The target is the uncharacterized 9.1 kDa protein in the BM1 immunity protein 3' region of Carnobacterium maltaromaticum.

Target sequence: MATITDLLNDLKIDLGNESLQNVLENYLEELEQANAAVPIILGRMNIDISTAIRKDGVTLSEIQSKKLKELISISYIKYGY

Starting minibinder sequence: SVKEELAEAKAKLRRVRKFRRQSRRNLRRFRKIIAEFEADIANGAPQVGEPFRDHFEILKESFRNSQEHHVVIEEVIPRLIARIAILEALS

In silico complex, binder last:
Amino acid sequence: MATITDLLNDLKIDLGNESLQNVLENYLEELEQANAAVPIILGRMNIDISTAIRKDGVTLSEIQSKKLKELISISYIKYGY
Amino acid sequence: SVKEELAEAKAKLRRVRKFRRQSRRNLRRFRKIIAEFEADIANGAPQVGEPFRDHFEILKESFRNSQEHHVVIEEVIPRLIARIAILEALS
């Protein structure tokens, strides 16, 4: 959880879109409260980031993209079933 | 006790069914946004460049992971239903 929180905070700081920054804050709160749904939450987050890149011209830095890829890899491991 | 195990299994089934609904919605949204990225690339939209294409690869990986997670969800549900049936017979 700390690694996920650190990566999300780094993504939030470096995004050039205030609306997307607010959405990421909501995901951070949701992740702190709901560990059993992590792959679903992160999937939804990636969809929202991708939408912003497409619609709002948001560009992720190389560092941000690497952190997002790391987050996706972590969510793949954390099934609690 | 058998009664405690039954209650836990039923609660887990409700939780996993909720995850299935959420996962189905995510998969529909993934398919839509992936198709939109493909169209942008094909049409040469102004935002298409190396960062856009790099992110498209990340998006596709996230979709694959979400598909794999959804399979796990679908496999768990009949196992829980069967376990509940056994526990009900024992209680």
């Amino acid at each position: 959880m700390a690694t996920i929180t650190d990566l999300l905070n780094d993504l939030k700081i470096d995004l050039g879109n205030e609306s997307l920054q607010n959405v990421l804050e909501n995901y951070l709160e949701e992740l702190e409260q709901a560990n059993a749904a992590v792959p679903i939450i992160l999937g939804r987050m990636n969809i929202d980031i991708s939408t912003a890149i497409r619609k709002d011209g948001v560009t992720l830095s190389e560092i941000q993209s690497k952190k997002l890829k790391e987050l996706i890899s972590i969510s793949y491991i954390k099934y609690g079933y | 006790s058998v009664k405690e195990e039954l209650a836990e299994a039923k609660a887990k089934l409700r939780r996993v069914r909720k995850f299935r609904r959420q996962s189905r919605r995510n998969l529909r949204r993934f398919r839509k946004i992936i198709a939109e990225f493909e169209a942008d690339i094909a049409n040469g939209a102004p935002q298409v460049g190396e960062p856009f294409r790099d992110h498209f690869e990340i998006l596709k990986e996230s979709f694959r992971n979400s598909q794999e997670h959804h399979v796990v969800i679908e496999e768990v549900i009949p196992r829980l239903i069967a376990r509940i049936a056994i526990l009900e017979a024992l209680s």

All structures and binding effects described here were computed, not measured.

## Positions 61 and 65

The first variant put tryptophan in place of the binder's Glu61 and lysine in place of Asn65. Glu61 had touched target Ile72, while Asn65 had hydrogen-bonded to that residue's backbone and touched Tyr76. Predicted binding paralleled that of the parent sequence, which was kept. Tryptophan spread over target Lys69, Ile72 and Ser73, but lysine lost the backbone bond, so the effects may have cancelled.

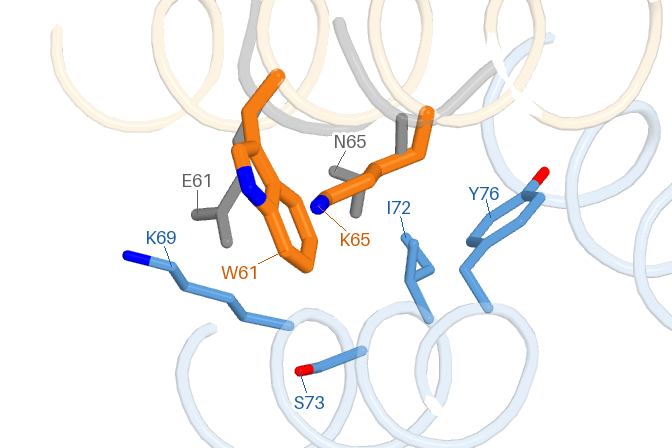
Trp61 and Lys65 near target Lys69, Ile72, Ser73 and Tyr76, with old side chains gray, new ones orange and target residues blue. The close-ups each come from a single predicted structure, whose polar contacts are dashed; the text goes by what most predictions agree on, which may be fewer bonds.

## Positions 55 and 68

Next came glutamine in place of His55 and alanine in place of Glu68, removing hydrogen-bond partners of target Ser50 and Tyr76, respectively. The prediction was essentially unchanged binding, and neither replacement was kept. Glutamine preserved histidine's Ser50 bond and its contact with target Ile53. Alanine lost Tyr76, suggesting that bond was dispensable.

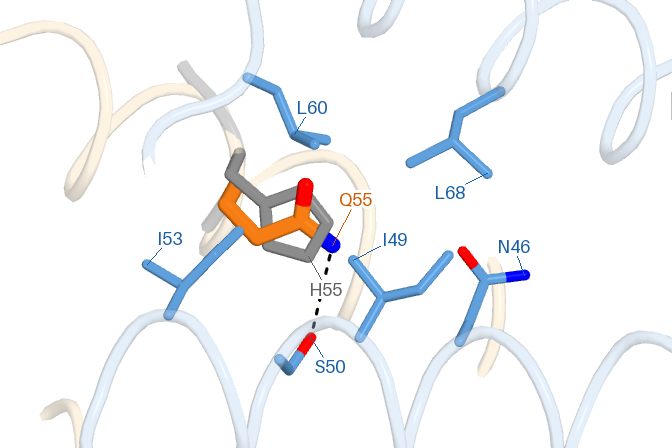
Glutamine in place of His55, near target Ser50 and Ile53.

## Positions 19 and 33

Tyrosine went in place of Phe19, which had lain against target Ala36, Ala37, Ile40 and Tyr81, and threonine in place of Ile33, which had touched target Ser50. Binding would probably be unaffected, so the parent sequence stayed. Tyrosine kept the same neighbors, as a similar ring might, while threonine only grazed the target.

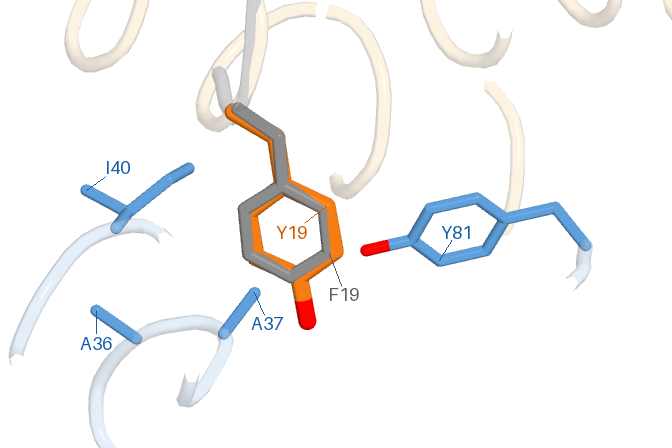
Tyrosine in place of Phe19, near target Ala36, Ala37, Ile40 and Tyr81.

## Positions 61 and 62

This variant had isoleucine in place of Glu61 and arginine in place of Ser62. Both old residues had touched target Ile72, and the serine also Asn46. The pair was predicted to be slightly detrimental and was dropped. Isoleucine kept Ile72, while arginine added target Leu42, Gly43 and a hydrogen bond to Ser75. Accommodating a long, charged side chain may have cost more than it returned, though neither replacement was tested alone.

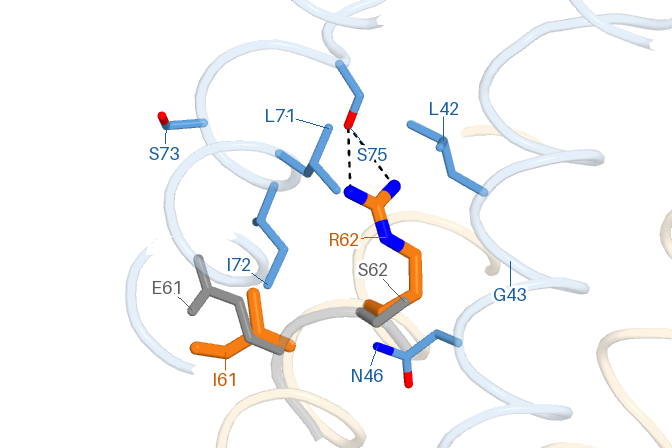
Ile61 and Arg62 near target Leu42, Asn46, Ile72 and Ser75.

## Positions 19 and 55

Leucine in place of Phe19, beside target Ile40 and Tyr81, accompanied glutamine in place of His55, the partner of target Ser50. The modelled interaction was neither stronger nor weaker, and the parent sequence stood. Leucine traded Tyr81 for target Asn35, and glutamine again bonded to Ser50. Neither position seemed to require a ring.

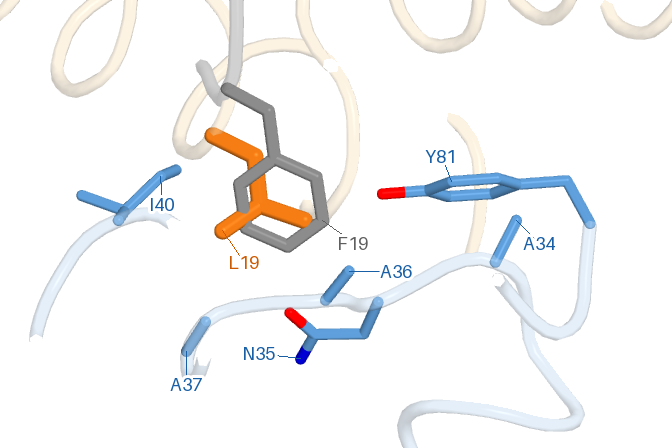
Leucine in place of Phe19, near target Asn35, Ala36, Ala37 and Ile40.

## Positions 19 and 65

Tyrosine in place of Phe19, over target Ile40 and its neighbors, was paired with aspartate in place of Asn65, which had bonded to the target's Ile72 backbone. Predicted association was on par with the parent sequence, which was retained. Tyrosine added a hydrogen bond to target Tyr79. Aspartate still touched target Tyr76 but lost the backbone bond, presumably because its side chain lacked a donor.

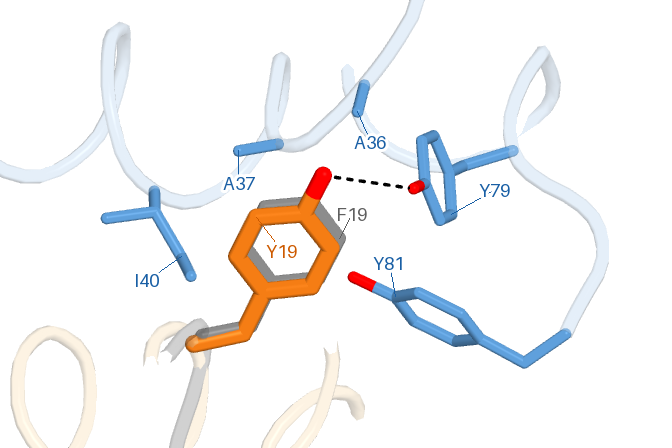
Tyrosine in place of Phe19, near target Ile40, Tyr79 and Tyr81.

## Position 55

Valine went in place of His55, which had bonded to target Ser50 and leaned on Ile53. This variant underperformed the parent sequence in predicted binding and was discarded. Valine touched both residues and target Leu60, but could not make the hydrogen bond. Since glutamine had kept that bond and been tolerated, its loss was the likely cause.

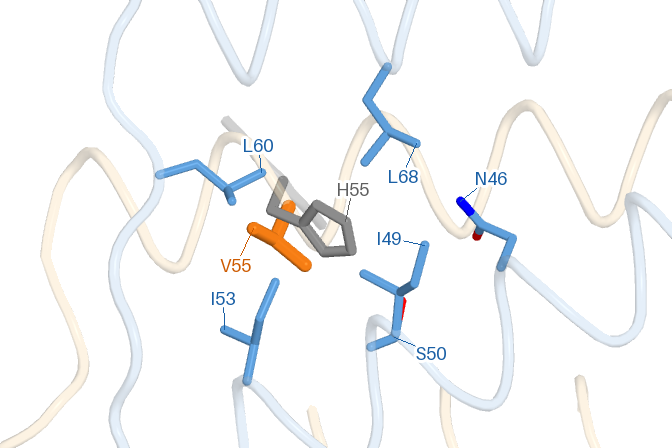
Valine in place of His55, near target Ser50, Ile53 and Leu60.

## Position 19

Aspartate in place of Phe19 removed the ring lying against target Ala36, Ala37, Ile40 and Tyr81. The prediction was enhanced binding, and this became the parent sequence. Aspartate left the alanines, kept Ile40 and hydrogen-bonded to Tyr81, which lost its bond to binder His69. A short, acidic side chain may have suited this spot by the target's terminal tyrosine better than a hydrophobic one.

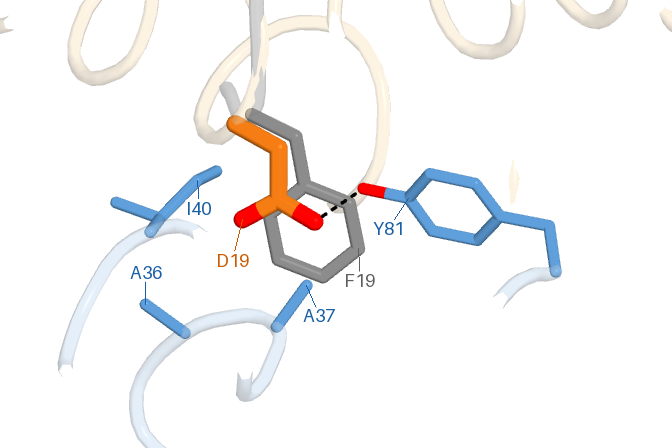
Aspartate in place of Phe19, near target Ala36, Ala37, Ile40 and Tyr81.

## Positions 55 and 58

Tyrosine went in place of His55, the partner of target Ser50, and asparagine in place of Ile58, which had nestled among target Ser65, Leu68 and Lys69. Binding would probably be compromised, so both were dropped. Tyrosine kept the Ser50 bond and reached target Leu60, Leu68 and Ile72, whereas asparagine retained only Lys69. Either the larger ring or the loss of isoleucine's hydrophobic contact could have been responsible.

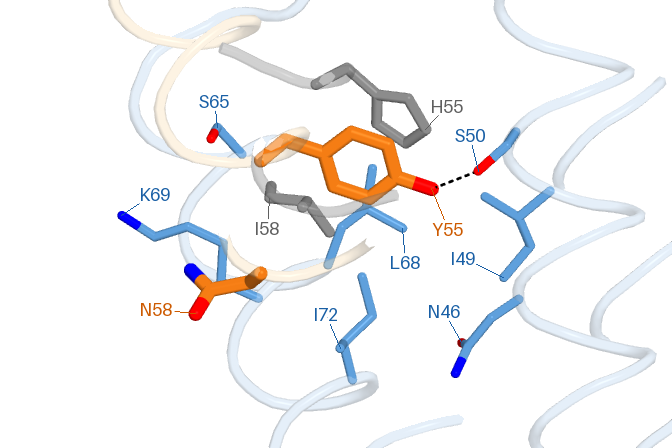
Tyr55 and Asn58 near target Ser50, Ser65, Leu68, Lys69 and Ile72.

## Positions 33 and 51

Threonine in place of Ile33 and glycine in place of Pro51 altered residues touching target Ser50 and Thr59, respectively. The pair was predicted to be neutral and was not kept. Threonine merely brushed the target and glycine made no lasting contact, suggesting that neither original contact contributed much.

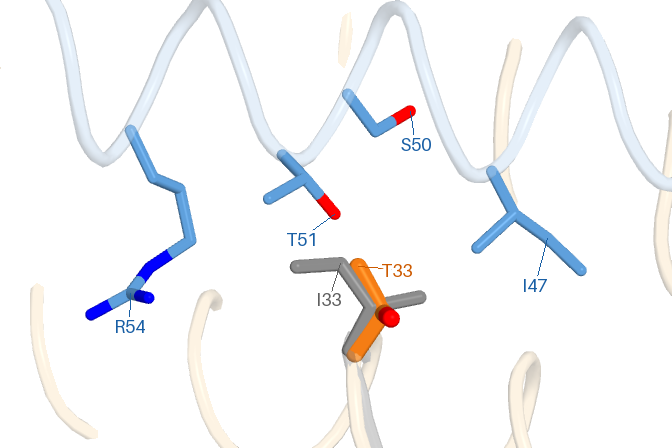
Threonine in place of Ile33, near target Ile47, Ser50, Thr51 and Arg54.

## Position 69

Methionine went in place of His69, which had sat among target Pro39, Ile40, Tyr76 and Tyr81. The computed interaction was about as strong as before, and the parent sequence stayed. Methionine kept Pro39 and Ile40 but exchanged both tyrosines for target Tyr79. Binder Asp19 also moved its hydrogen bond to Tyr79, so the target's tail appeared adaptable.

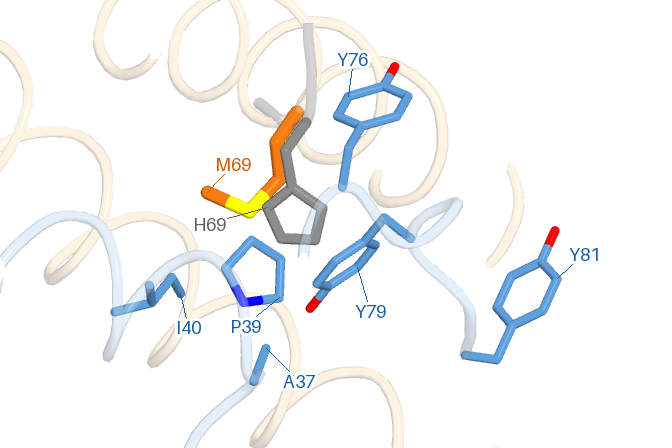
Methionine in place of His69, near target Pro39, Ile40, Tyr79 and Tyr81.

## Position 36

Glutamine in place of Glu36 neutralized a side chain resting against target Arg54. Predicted association was level with the parent sequence, which was kept. Glutamine held the same contact, and the charge may have been expendable because binder Asp40 also lay against that arginine.

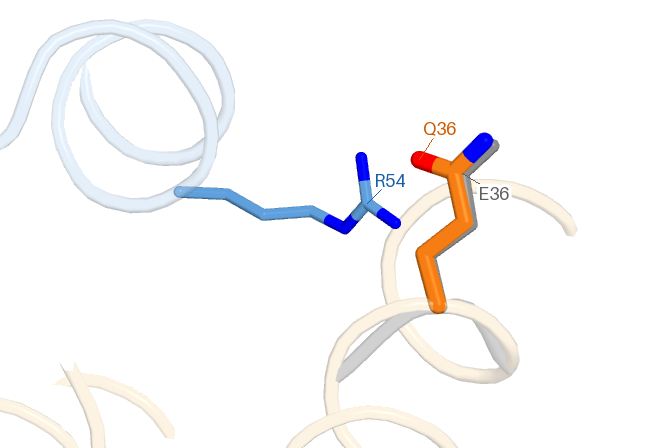
Glutamine in place of Glu36, beside target Arg54.

## Position 19 revisited

Tyrosine went in place of Asp19, which had touched target Ile40 and bonded to Tyr81. Predicted binding fell short of the parent sequence, so aspartate stayed. Tyrosine recovered target Ala36 and Ala37 and bonded to Tyr79. Broader contact and a hydrogen bond were apparently not enough, which pointed to aspartate's size or charge as its advantage.

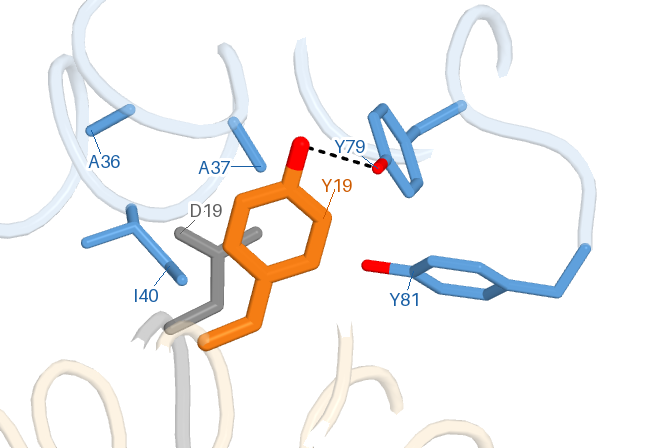
Tyrosine in place of Asp19, near target Ala36, Ile40, Tyr79 and Tyr81.

## Positions 62 and 69

Glutamate in place of Ser62, beside target Asn46 and Ile72, came with valine in place of His69, beside target Pro39, Ile40, Tyr76 and Tyr81. The prediction showed no real change in binding, and neither was carried forward. Glutamate kept serine's neighbors, while valine touched target Pro39, Tyr76 and Tyr79. Binder Asp19 again switched to Tyr79, suggesting that either tyrosine could serve as its partner.

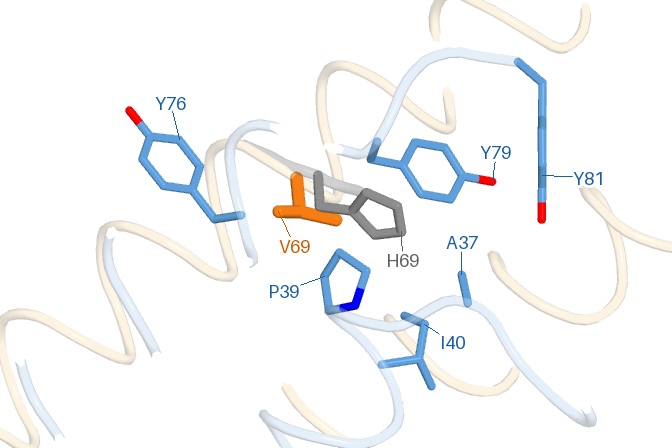
Valine in place of His69, near target Pro39, Tyr76 and Tyr79.

## Positions 54 and 65

Arginine went in place of the binder's Asp54, which had made no persistent target contact, and tyrosine in place of Asn65, which had touched target Tyr76. Binding would probably be slightly improved, and the variant became the parent sequence. The new arginine reached target Glu62 and hydrogen-bonded to target Ser65 and the Leu60 backbone. Tyrosine covered target Ile72, Ser73 and Tyr76. The added polar contacts, the broader aromatic surface or both could have supplied the gain.

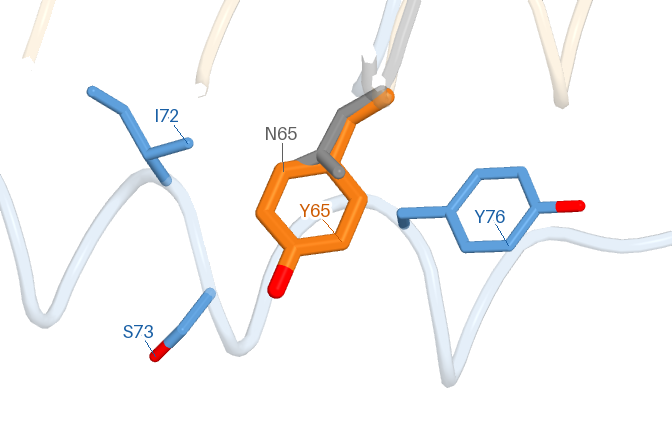
Tyrosine in place of Asn65, near target Ile72, Ser73 and Tyr76.

## Positions 37 and 61

Tyrosine in place of Phe37, which had lain against target Ser50 and Arg54, was combined with alanine in place of Glu61, which had touched target Lys69. The pair was predicted to be neutral and was left behind. Tyrosine added a bond to the Ser50 backbone while alanine lost touch with the target, so the effects were perhaps small or offsetting.

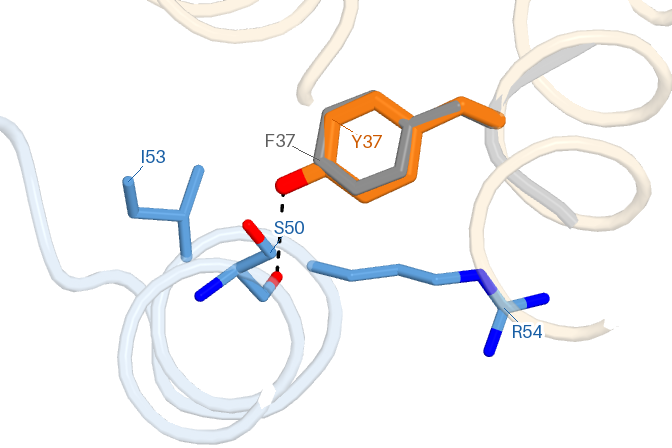
Tyrosine in place of Phe37, near target Ser50, Ile53 and Arg54.

## Positions 68 and 69

Isoleucine went in place of Glu68 and serine in place of His69. Both old residues had touched target Tyr76, and the histidine also Pro39, Ile40 and Tyr81. Relative to the parent sequence, the modelled interaction was slightly stronger, and both replacements were kept. Isoleucine had no stable target contact, serine touched only Tyr76, and binder Asp19 settled against Tyr81. These contacts did not readily explain the gain.

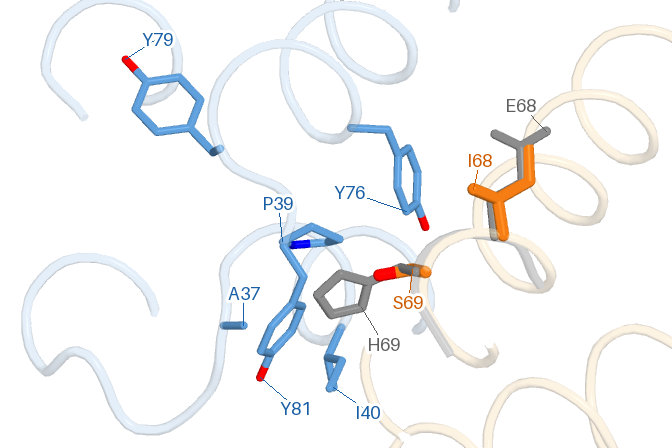
Ile68 and Ser69, with target Pro39, Ile40, Tyr76 and Tyr81.

## The resulting design

The best design carried Asp19, Arg54, Tyr65, Ile68 and Ser69. Its predicted binding was far better than that of the starting sequence, and its interface was modelled with confidence.

Final sequence: SVKEELAEAKAKLRRVRKDRRQSRRNLRRFRKIIAEFEADIANGAPQVGEPFRRHFEILKESFRYSQISHVVIEEVIPRLIARIAILEALS

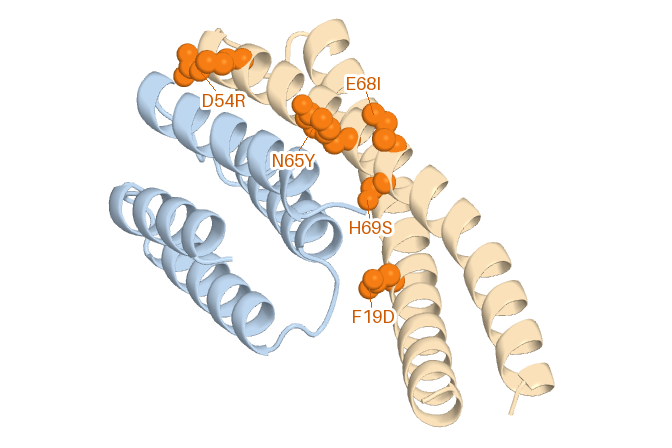
The final complex, with the target pale blue, the binder pale orange and side chains that differ from the start as orange spheres.

## What the predictions favored

In the models, two binder helices gripped the target's helical surface. The binder's Asn26, Phe30, Phe37, Phe52 and Leu59 covered the target from Ile40 to Arg54. Binder Arg29 formed a salt bridge with target Asp48, as binder Glu36 and Asp40 did with target Arg54. Most of these positions were never varied, so their importance rested on the structure alone.

On the binder, the predictions favored a short acidic residue at 19, the only gain traced to a single replacement, and a medium-sized hydrogen-bonding residue at 55, histidine or glutamine, facing target Ser50. Smaller gains came from arginine at 54 together with tyrosine at 65, and from isoleucine at 68 together with serine at 69. Binder positions 33, 36 and 51 tolerated the replacements tried.

The predictions argued against a bulky residue at 19 and a nonpolar one such as valine at 55. They also disfavored tyrosine at 55 combined with asparagine at 58 and, mildly, isoleucine at 61 combined with arginine at 62. Several of those variants touched more of the target, so added contact alone was a poor guide to predicted binding.